Refining an antibody Fv against the nickel incorporation protein HybF

The binder covers a surface of HybF (from an unclassified Actinomycetota bacterium) made of the N-terminal helix, part of another helix, and a loop leading into a strand near the C-terminus. All structures and effects here come from a prediction model, and real binding may differ.

Target sequence: MHEIGITQGIIDRAREAAVQNGAERITEVHIVITPVADFTEDALQMFFTMLTEDDDLFRGAVLHADHRPVAATCQECGDEFSVEAPGPTCPKCGSFNVRLDPEAPMVQLTDVIIDEG

Starting Fv: VH: EVQLLESGGGLVQPGGSLRLSCAASGFTFRRHAMSWVRQAPGKGLEWVSTILSDGGLTYDAESVKGRFTISRDNSKNTLYLQMNSLRAEDTAVYYCAKKRLDFDLYPDDLDEYPWGQGTLVTVSS VL: QSALTQPRSVSGSPGQSVTISCTGTRSDVGRLNVVSWYQQHPGKAPKVIIYDDSNRPSGVPDRFSGSKSGNTASLTISGLQAEDEADYYCSALVRSKQLFGGGTKVTVL

Structure prediction before any mutation:
């Protein structure tokens, strides 16, 4: 499942940031998830727990996800709008032929909260 | 058309250095993790190194750690492998490969996993 | 330490099915580690034929199928054709590092 790989990448990036800042513990990992994602927050939460359960750096760490909208354009009428959930329809004409911002990520690491001791 | 083209292979003495390049086209290079995989003559595939899409993290096989450095230049759509302290057992065809399971933070719109044609590195006296 | 174990060779007649096993440890091939399969014809670069245990990339015939159970992944080639004669490698992604099997030569009789 590519969710496992995505979650491992978040963990690896958080570890690198924490190590560069001399951390003994990571207490919080903050991510953004967008409607472009083909997975749920629940899947990331489950894999985060499984992949960190034996890792002292992440002992007790909490994964915080913020769900952020993305820009979209209706391919039928050209209206531009913001999408907050998967499977959007155009608010102007009702078309489901909608293009999400091609530069929007599925998920992004935004912050790592550490405890130096 | 998706293409990966390796270059920089050649004959080198033990202890020498080479830098491999891989020119990528036909996909959004900056969004994908990339790997080097090698194949010694008559042998199987051996993973060498992986670099994530933003270049921030790398992973190396134990056999090359400390000697080889993977890098990328997303502005030039190019992947690199700097090989130092070369040994006879490093003799192989080196392939550049696009990864799917690579911790990308973006959707992979291409259902293609290209490998280059390979470039031969021979380490011999 | 652990290489993924594949048979050195398998063979079948045209139209038959062959199955290639890929066995690792629980930490190599278990639920948390996705498996891919590669086909390599002589003198050519490898080509991905299965990713994420059982998915086929575009252009790969549906006679290629992948599965995984316990510590063993399997590639099945049904309706065997002459062009399927090649070397086949399995691979697992283990904690961001890649393992390859030793390869299996498929011979079409």

Binder residues carry HC (heavy chain) or LC (light chain) and are numbered sequentially along each chain. Residues without a prefix are the target's. Each mutant is made from, and compared with, the working design, the best so far.

1. Q: What does HC D54Y + LC L32T do? A: It is predicted to impair binding greatly. HC D54, in CDR-H2, forms a salt bridge with R13, and LC L32, in CDR-L1, lies against F47 and M50. Tyrosine lacks the charge and threonine offers less nonpolar surface, so either could be responsible. The model cannot place the mutant reliably, and the starting Fv stays.

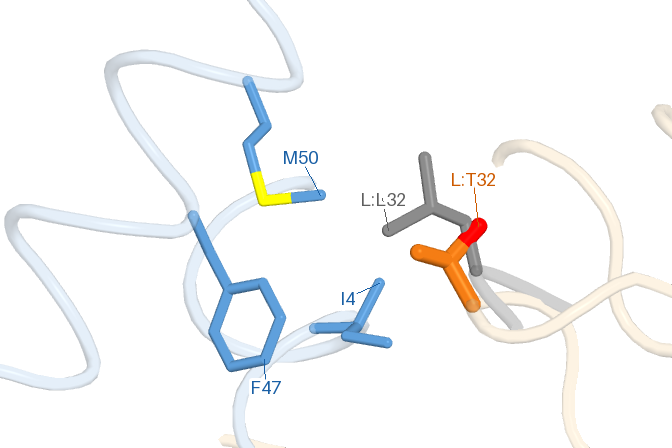
LC L32T near I4, F47 and M50, overlaid on the earlier pose, with the old side chain gray, the new one orange and target residues blue. Each close-up shows one of several predicted models, with close polar atoms joined by dashes; the discussion ignores those that don't recur across predictions.

2. Q: How does HC R30S + HC L57K + HC L105I fare? A: Predicted binding is much weaker, and the mutant is dropped. Serine cannot keep the salt bridge from HC R30 (CDR-H1) to E103. HC L57 (CDR-H2) rests on D12, R13 and E16, where lysine might be repelled by the arginine. HC L105 (CDR-H3) makes backbone hydrogen bonds with M106 and V107. No dependable pose emerges to separate these effects.

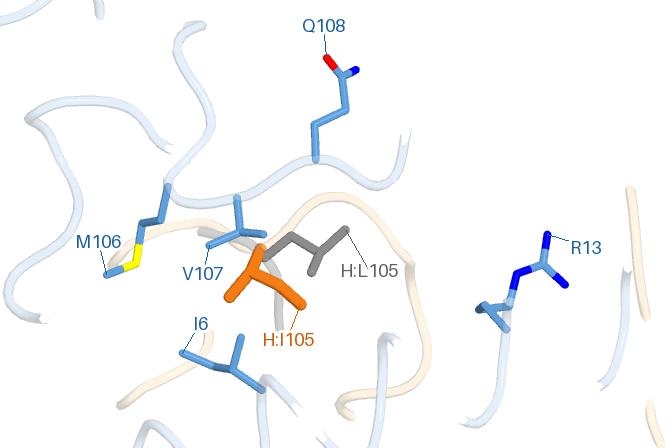
HC L105I with I6, R13, M106, V107 and Q108.

3. Q: What follows from HC L52V + HC S53T + HC D54S? A: A large predicted loss, with no trustworthy pose and nothing kept. Within CDR-H2, HC L52 and HC S53 only graze R13, whereas HC D54 pairs with its charge. Losing that pairing is a plausible cause, though two new β-branched residues could also distort the loop.

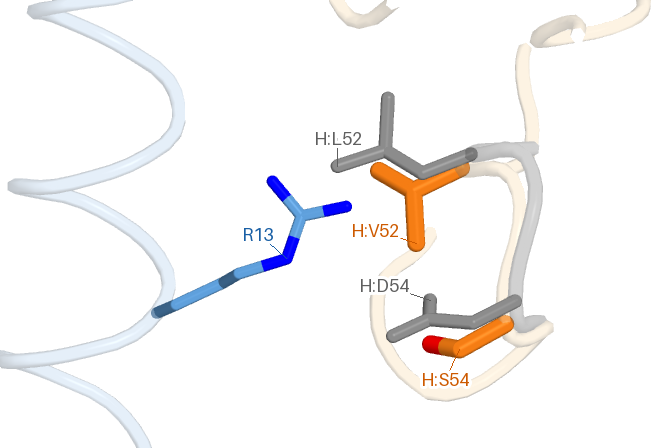
HC D54S and HC L52V beside R13, overlaid on the earlier pose.

4. Q: What is the effect of HC D54G + HC F103T? A: Binding is predicted to weaken sharply, so the working design stands. Glycine removes the salt bridge to R13, and threonine replaces a CDR-H3 ring that brushes G5, G9 and R13. The mutant's placement is uncertain, and the blame cannot be divided.

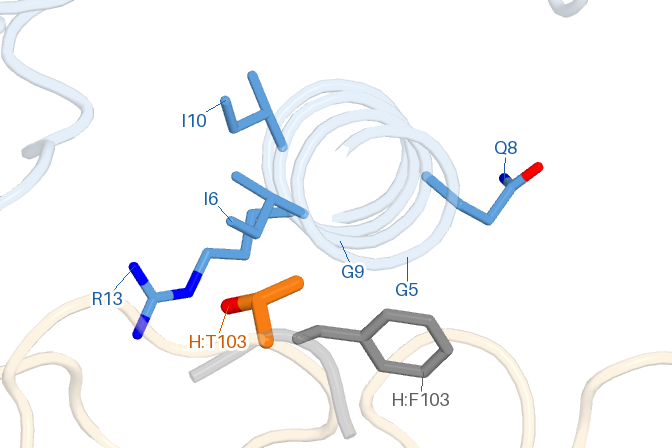
HC F103T near G5, I6, G9, I10 and R13.

5. Q: How does HC L105V + LC S96T compare? A: It gives a predicted loss and is set aside. HC L105 leans on V107, and LC S96, in CDR-L3, hydrogen-bonds to D12. Valine may reach too little of the strand, or threonine's extra methyl may misalign the hydroxyl. Without a reliable pose, both remain guesses.

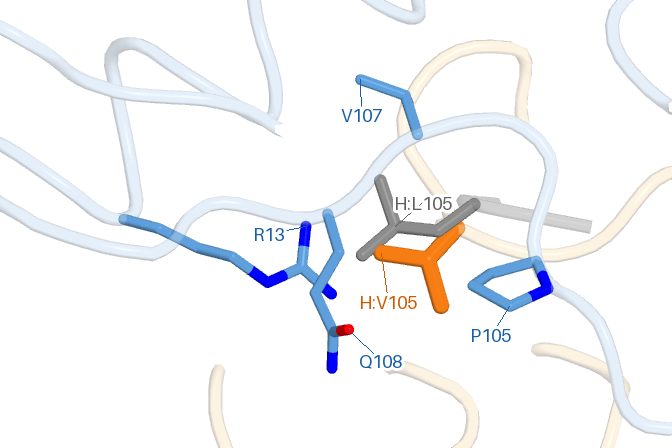
HC L105V with R13, P105, V107 and Q108.

6. Q: What happens with HC G56S + LC R31Y? A: The pair is predicted to improve binding and becomes the working design. In CDR-L1, LC R31 only skims I4, but tyrosine settles against F47 and M50, a nonpolar patch that probably suits a ring better than a charge. In CDR-H2, serine adds a faint contact with R13 where glycine had no steady partner. The gain comes despite HC L105 losing its backbone hydrogen bond with V107.

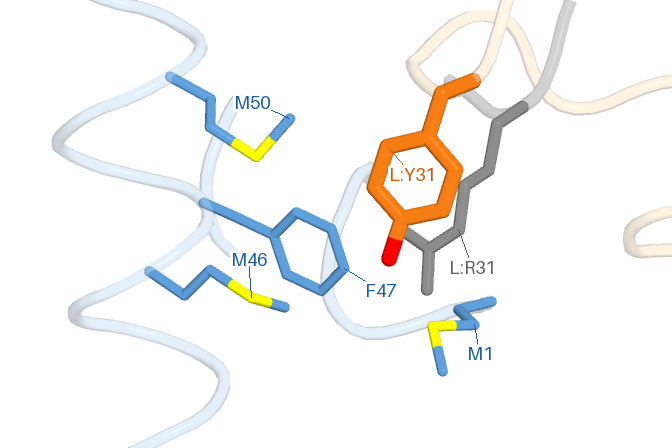
LC R31Y with M1, M46, F47 and M50.

7. Q: What does HC L101R + LC S96H do? A: Predicted binding falls steeply, and neither replacement is kept. HC L101, in CDR-H3, has no consistent target contact, while LC S96 hydrogen-bonds to D12. Histidine may be too bulky to preserve that bond, or arginine may bring a charge that is hard to accommodate. The model finds no convincing arrangement.

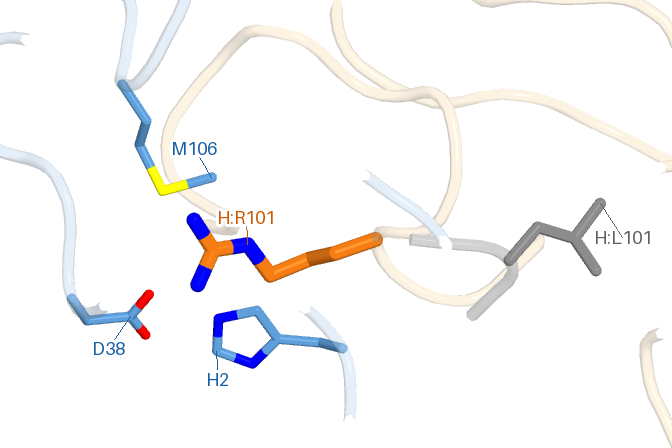
HC L101R near H2, D38 and M106, overlaid on the earlier pose.

8. Q: How does HC P107V + LC Y31R + LC D52S fare? A: The result is a large predicted loss, and the mutant is discarded. HC P107 sits against V36 and M106 and may also stiffen CDR-H3. Reverting LC Y31 removes the ring from F47 and M50, while LC D52, in CDR-L2, lightly meets M1 and H2. The complex becomes too uncertain to show which matters most.

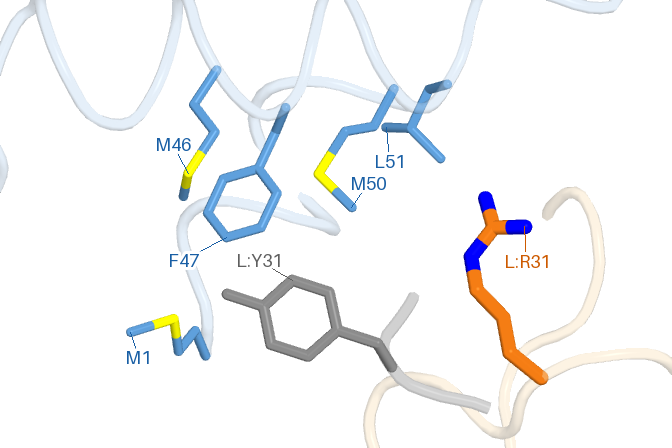
LC Y31R near M1, M46, F47, M50 and L51, overlaid on the earlier pose.

9. Q: What follows from HC L57V + HC L105I? A: Predicted binding is stronger, and both replacements carry forward. Valine keeps contact with D12 and R13 but gives up E16. Isoleucine retains V107 and the backbone bond with M106, trading R13 for P105. Elsewhere, HC L52 closes on R13 and HC R100 loosens from H2. These exchanges do not clearly explain the gain, but they suggest that mutant 2 suffered from its other replacements rather than from HC L105I.

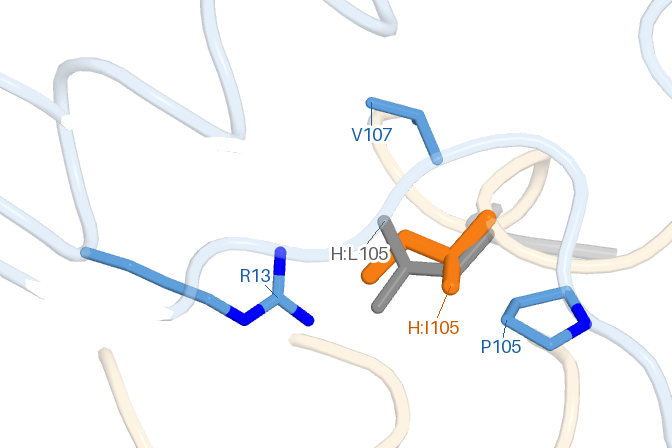
HC L105I with R13, P105 and V107.

10. Q: What is the effect of HC D54W + HC S56G + HC Y59D? A: It is predicted to impair binding severely, leaving no credible pose, and the working design is unchanged. CDR-H2 gives up the salt bridge to R13, the hydrogen bond HC S56 now makes to R13, and the ring and hydroxyl of HC Y59 at D12. The new aspartate may also repel D12.

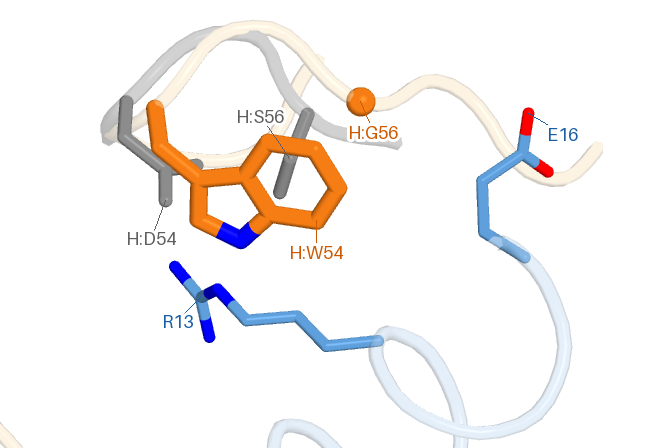
HC D54W and HC S56G near R13 and E16, overlaid on the earlier pose.

11. Q: How does HC L101F + HC Y106W + LC V34L compare? A: It brings a predicted gain and becomes the working design. In CDR-H3, phenylalanine reaches H2, G5 and I6 where leucine had no steady contact, and tryptophan keeps P105 while giving up A104. In CDR-L1, leucine turns a glancing contact with M1 into a firm one. Larger nonpolar side chains probably fill the interface better, though none is tested alone.

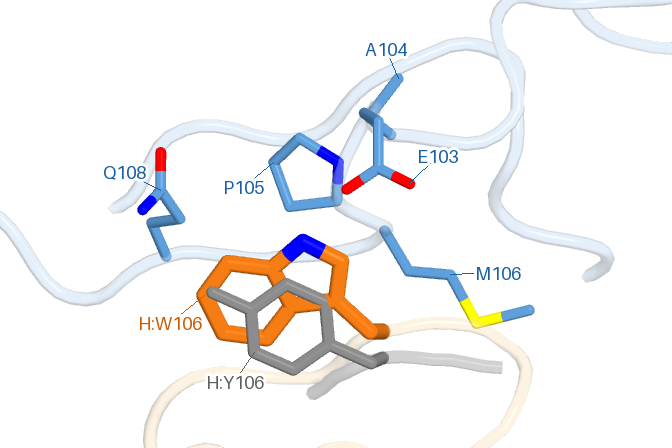
HC Y106W with E103, A104, P105, M106 and Q108.

12. Q: What happens with LC L34V + LC L93R? A: Predicted binding is far weaker, with no reliable placement, and the mutant is dropped. LC L34 covers M1, and LC L93, in CDR-L3, just reaches G5. Since earlier designs tolerate LC V34, the likelier cause is a long, charged arginine crowded against the helix.

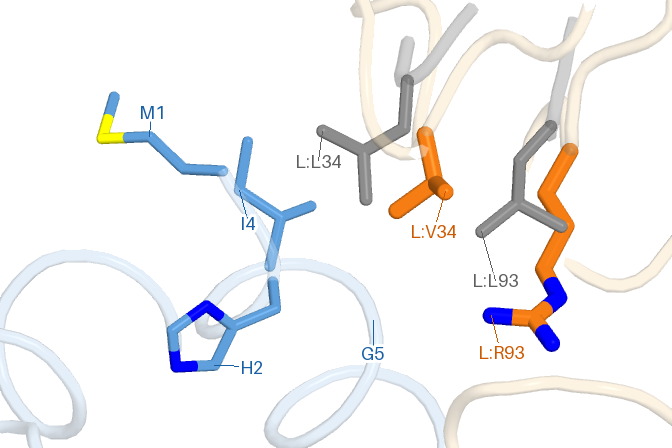
LC L34V and LC L93R with M1, H2, I4 and G5.

13. Q: What does HC R100I + HC F101N + HC L110T do? A: Predicted binding is essentially unchanged, so the working design stays. In CDR-H3, isoleucine loses a faint contact with H2, asparagine trades H2, G5 and I6 for a mere brush with G5, and threonine lets go of H2 and M106. LC L32 also loses I4. The contacts do not explain why this costs so little, but they caution against crediting HC F101 alone for mutant 11.

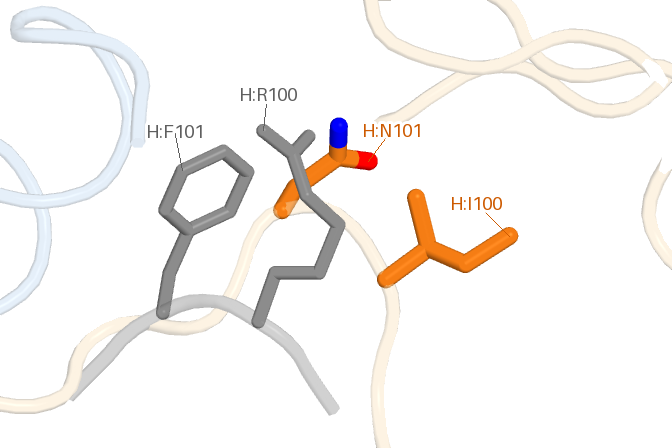
HC F101N and HC R100I, with the old binder overlaid on the new pose and no target residue close enough to draw.

14. Q: How does HC V57N + LC L32S fare? A: It is predicted to impair binding and is not kept. Asparagine leaves R13 and E16 and only grazes Q20. Serine retains just L51 from leucine's patch of I4, F47, M50 and L51. The binder shifts: HC D54 loses its salt bridge and HC Y59 moves from D12 to E16. New contacts from HC F101 to G9 and HC F103 to the L109 backbone apparently do not compensate.

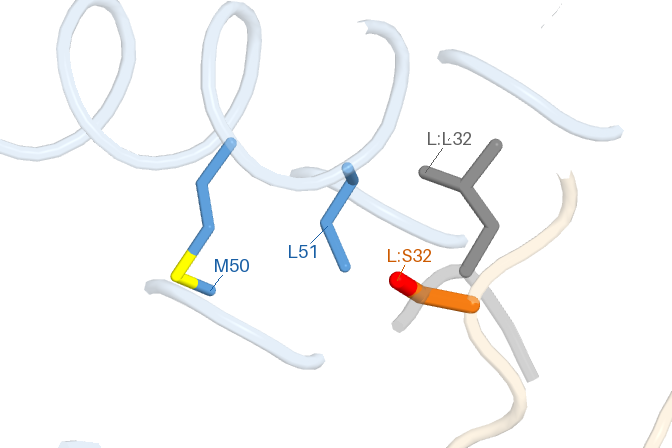
LC L32S near M50 and L51, with the old binder overlaid on the new pose.

15. Q: What follows from HC S56N + HC F101K + HC P107G? A: A large predicted loss, so the working design stands. The binder moves, and asparagine leaves R13 for E16, V19 and Q20. Lysine only skims G9 in place of H2, G5 and I6, and glycine loses V36 and most of its hold on M106. HC L52 and HC D54 gain contacts with E16, but the HC R31 salt bridge to E103 and the HC Y59 hydrogen bond to D12 disappear. A floppier CDR-H3 may contribute.

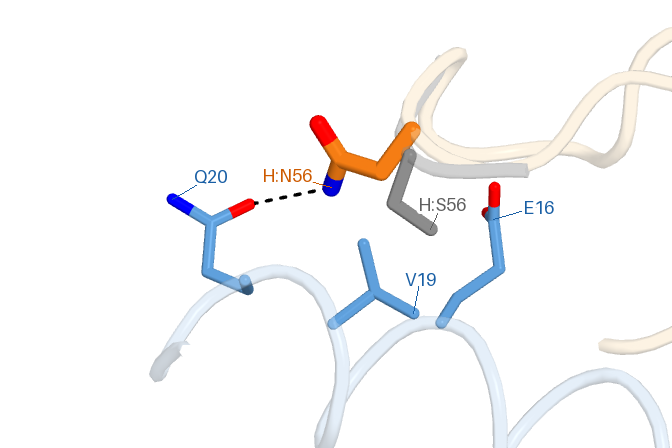
HC S56N near E16, V19 and Q20, with the old binder overlaid on the new pose.

The best design overall is mutant 11, carrying HC G56S + HC L57V + HC L101F + HC L105I + HC Y106W + LC R31Y + LC V34L. Its interface is confidently modelled, and its predicted binding is much stronger than the starting Fv's.

Final Fv: VH: EVQLLESGGGLVQPGGSLRLSCAASGFTFRRHAMSWVRQAPGKGLEWVSTILSDGSVTYDAESVKGRFTISRDNSKNTLYLQMNSLRAEDTAVYYCAKKRFDFDIWPDDLDEYPWGQGTLVTVSS VL: QSALTQPRSVSGSPGQSVTISCTGTRSDVGYLNLVSWYQQHPGKAPKVIIYDDSNRPSGVPDRFSGSKSGNTASLTISGLQAEDEADYYCSALVRSKQLFGGGTKVTVL

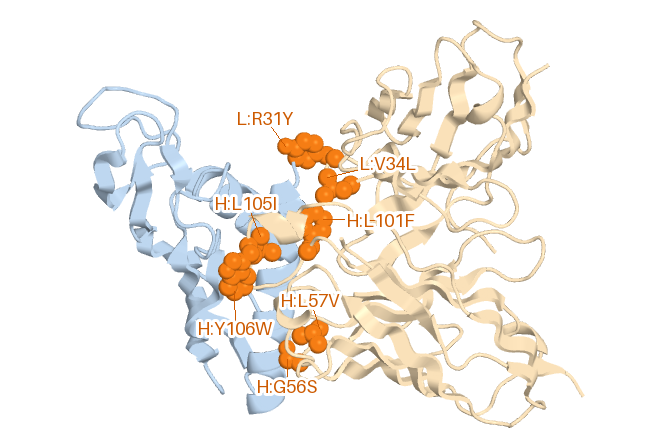
The final complex, with the target pale blue, the binder pale orange and side chains that differ from the start as orange spheres.

Since every mutant combines replacements, what this target wants must be inferred. On the N-terminal helix, the predictions favor polar partners: HC D54 and HC S56 for R13, and HC Y59 and LC S96 for D12, with a compact nonpolar HC V57 alongside. Every mutant replacing HC D54 or LC S96 shows a predicted loss. HC R31 supplies a positive charge for E103.

Elsewhere the predictions favor nonpolar surfaces: LC Y31 and LC L32 over F47 and M50, LC L34 at M1, HC W106 on P105, and HC P107 against V36 and M106. HC I105 both covers M106 and V107 and pairs with their backbone. HC positions 100, 101 and 110 appear more forgiving. The predictions argue against removing the partners of D12 and R13, putting small polar residues at LC 32, replacing HC P107, or introducing positive charges at HC 57, HC 101 or LC 93.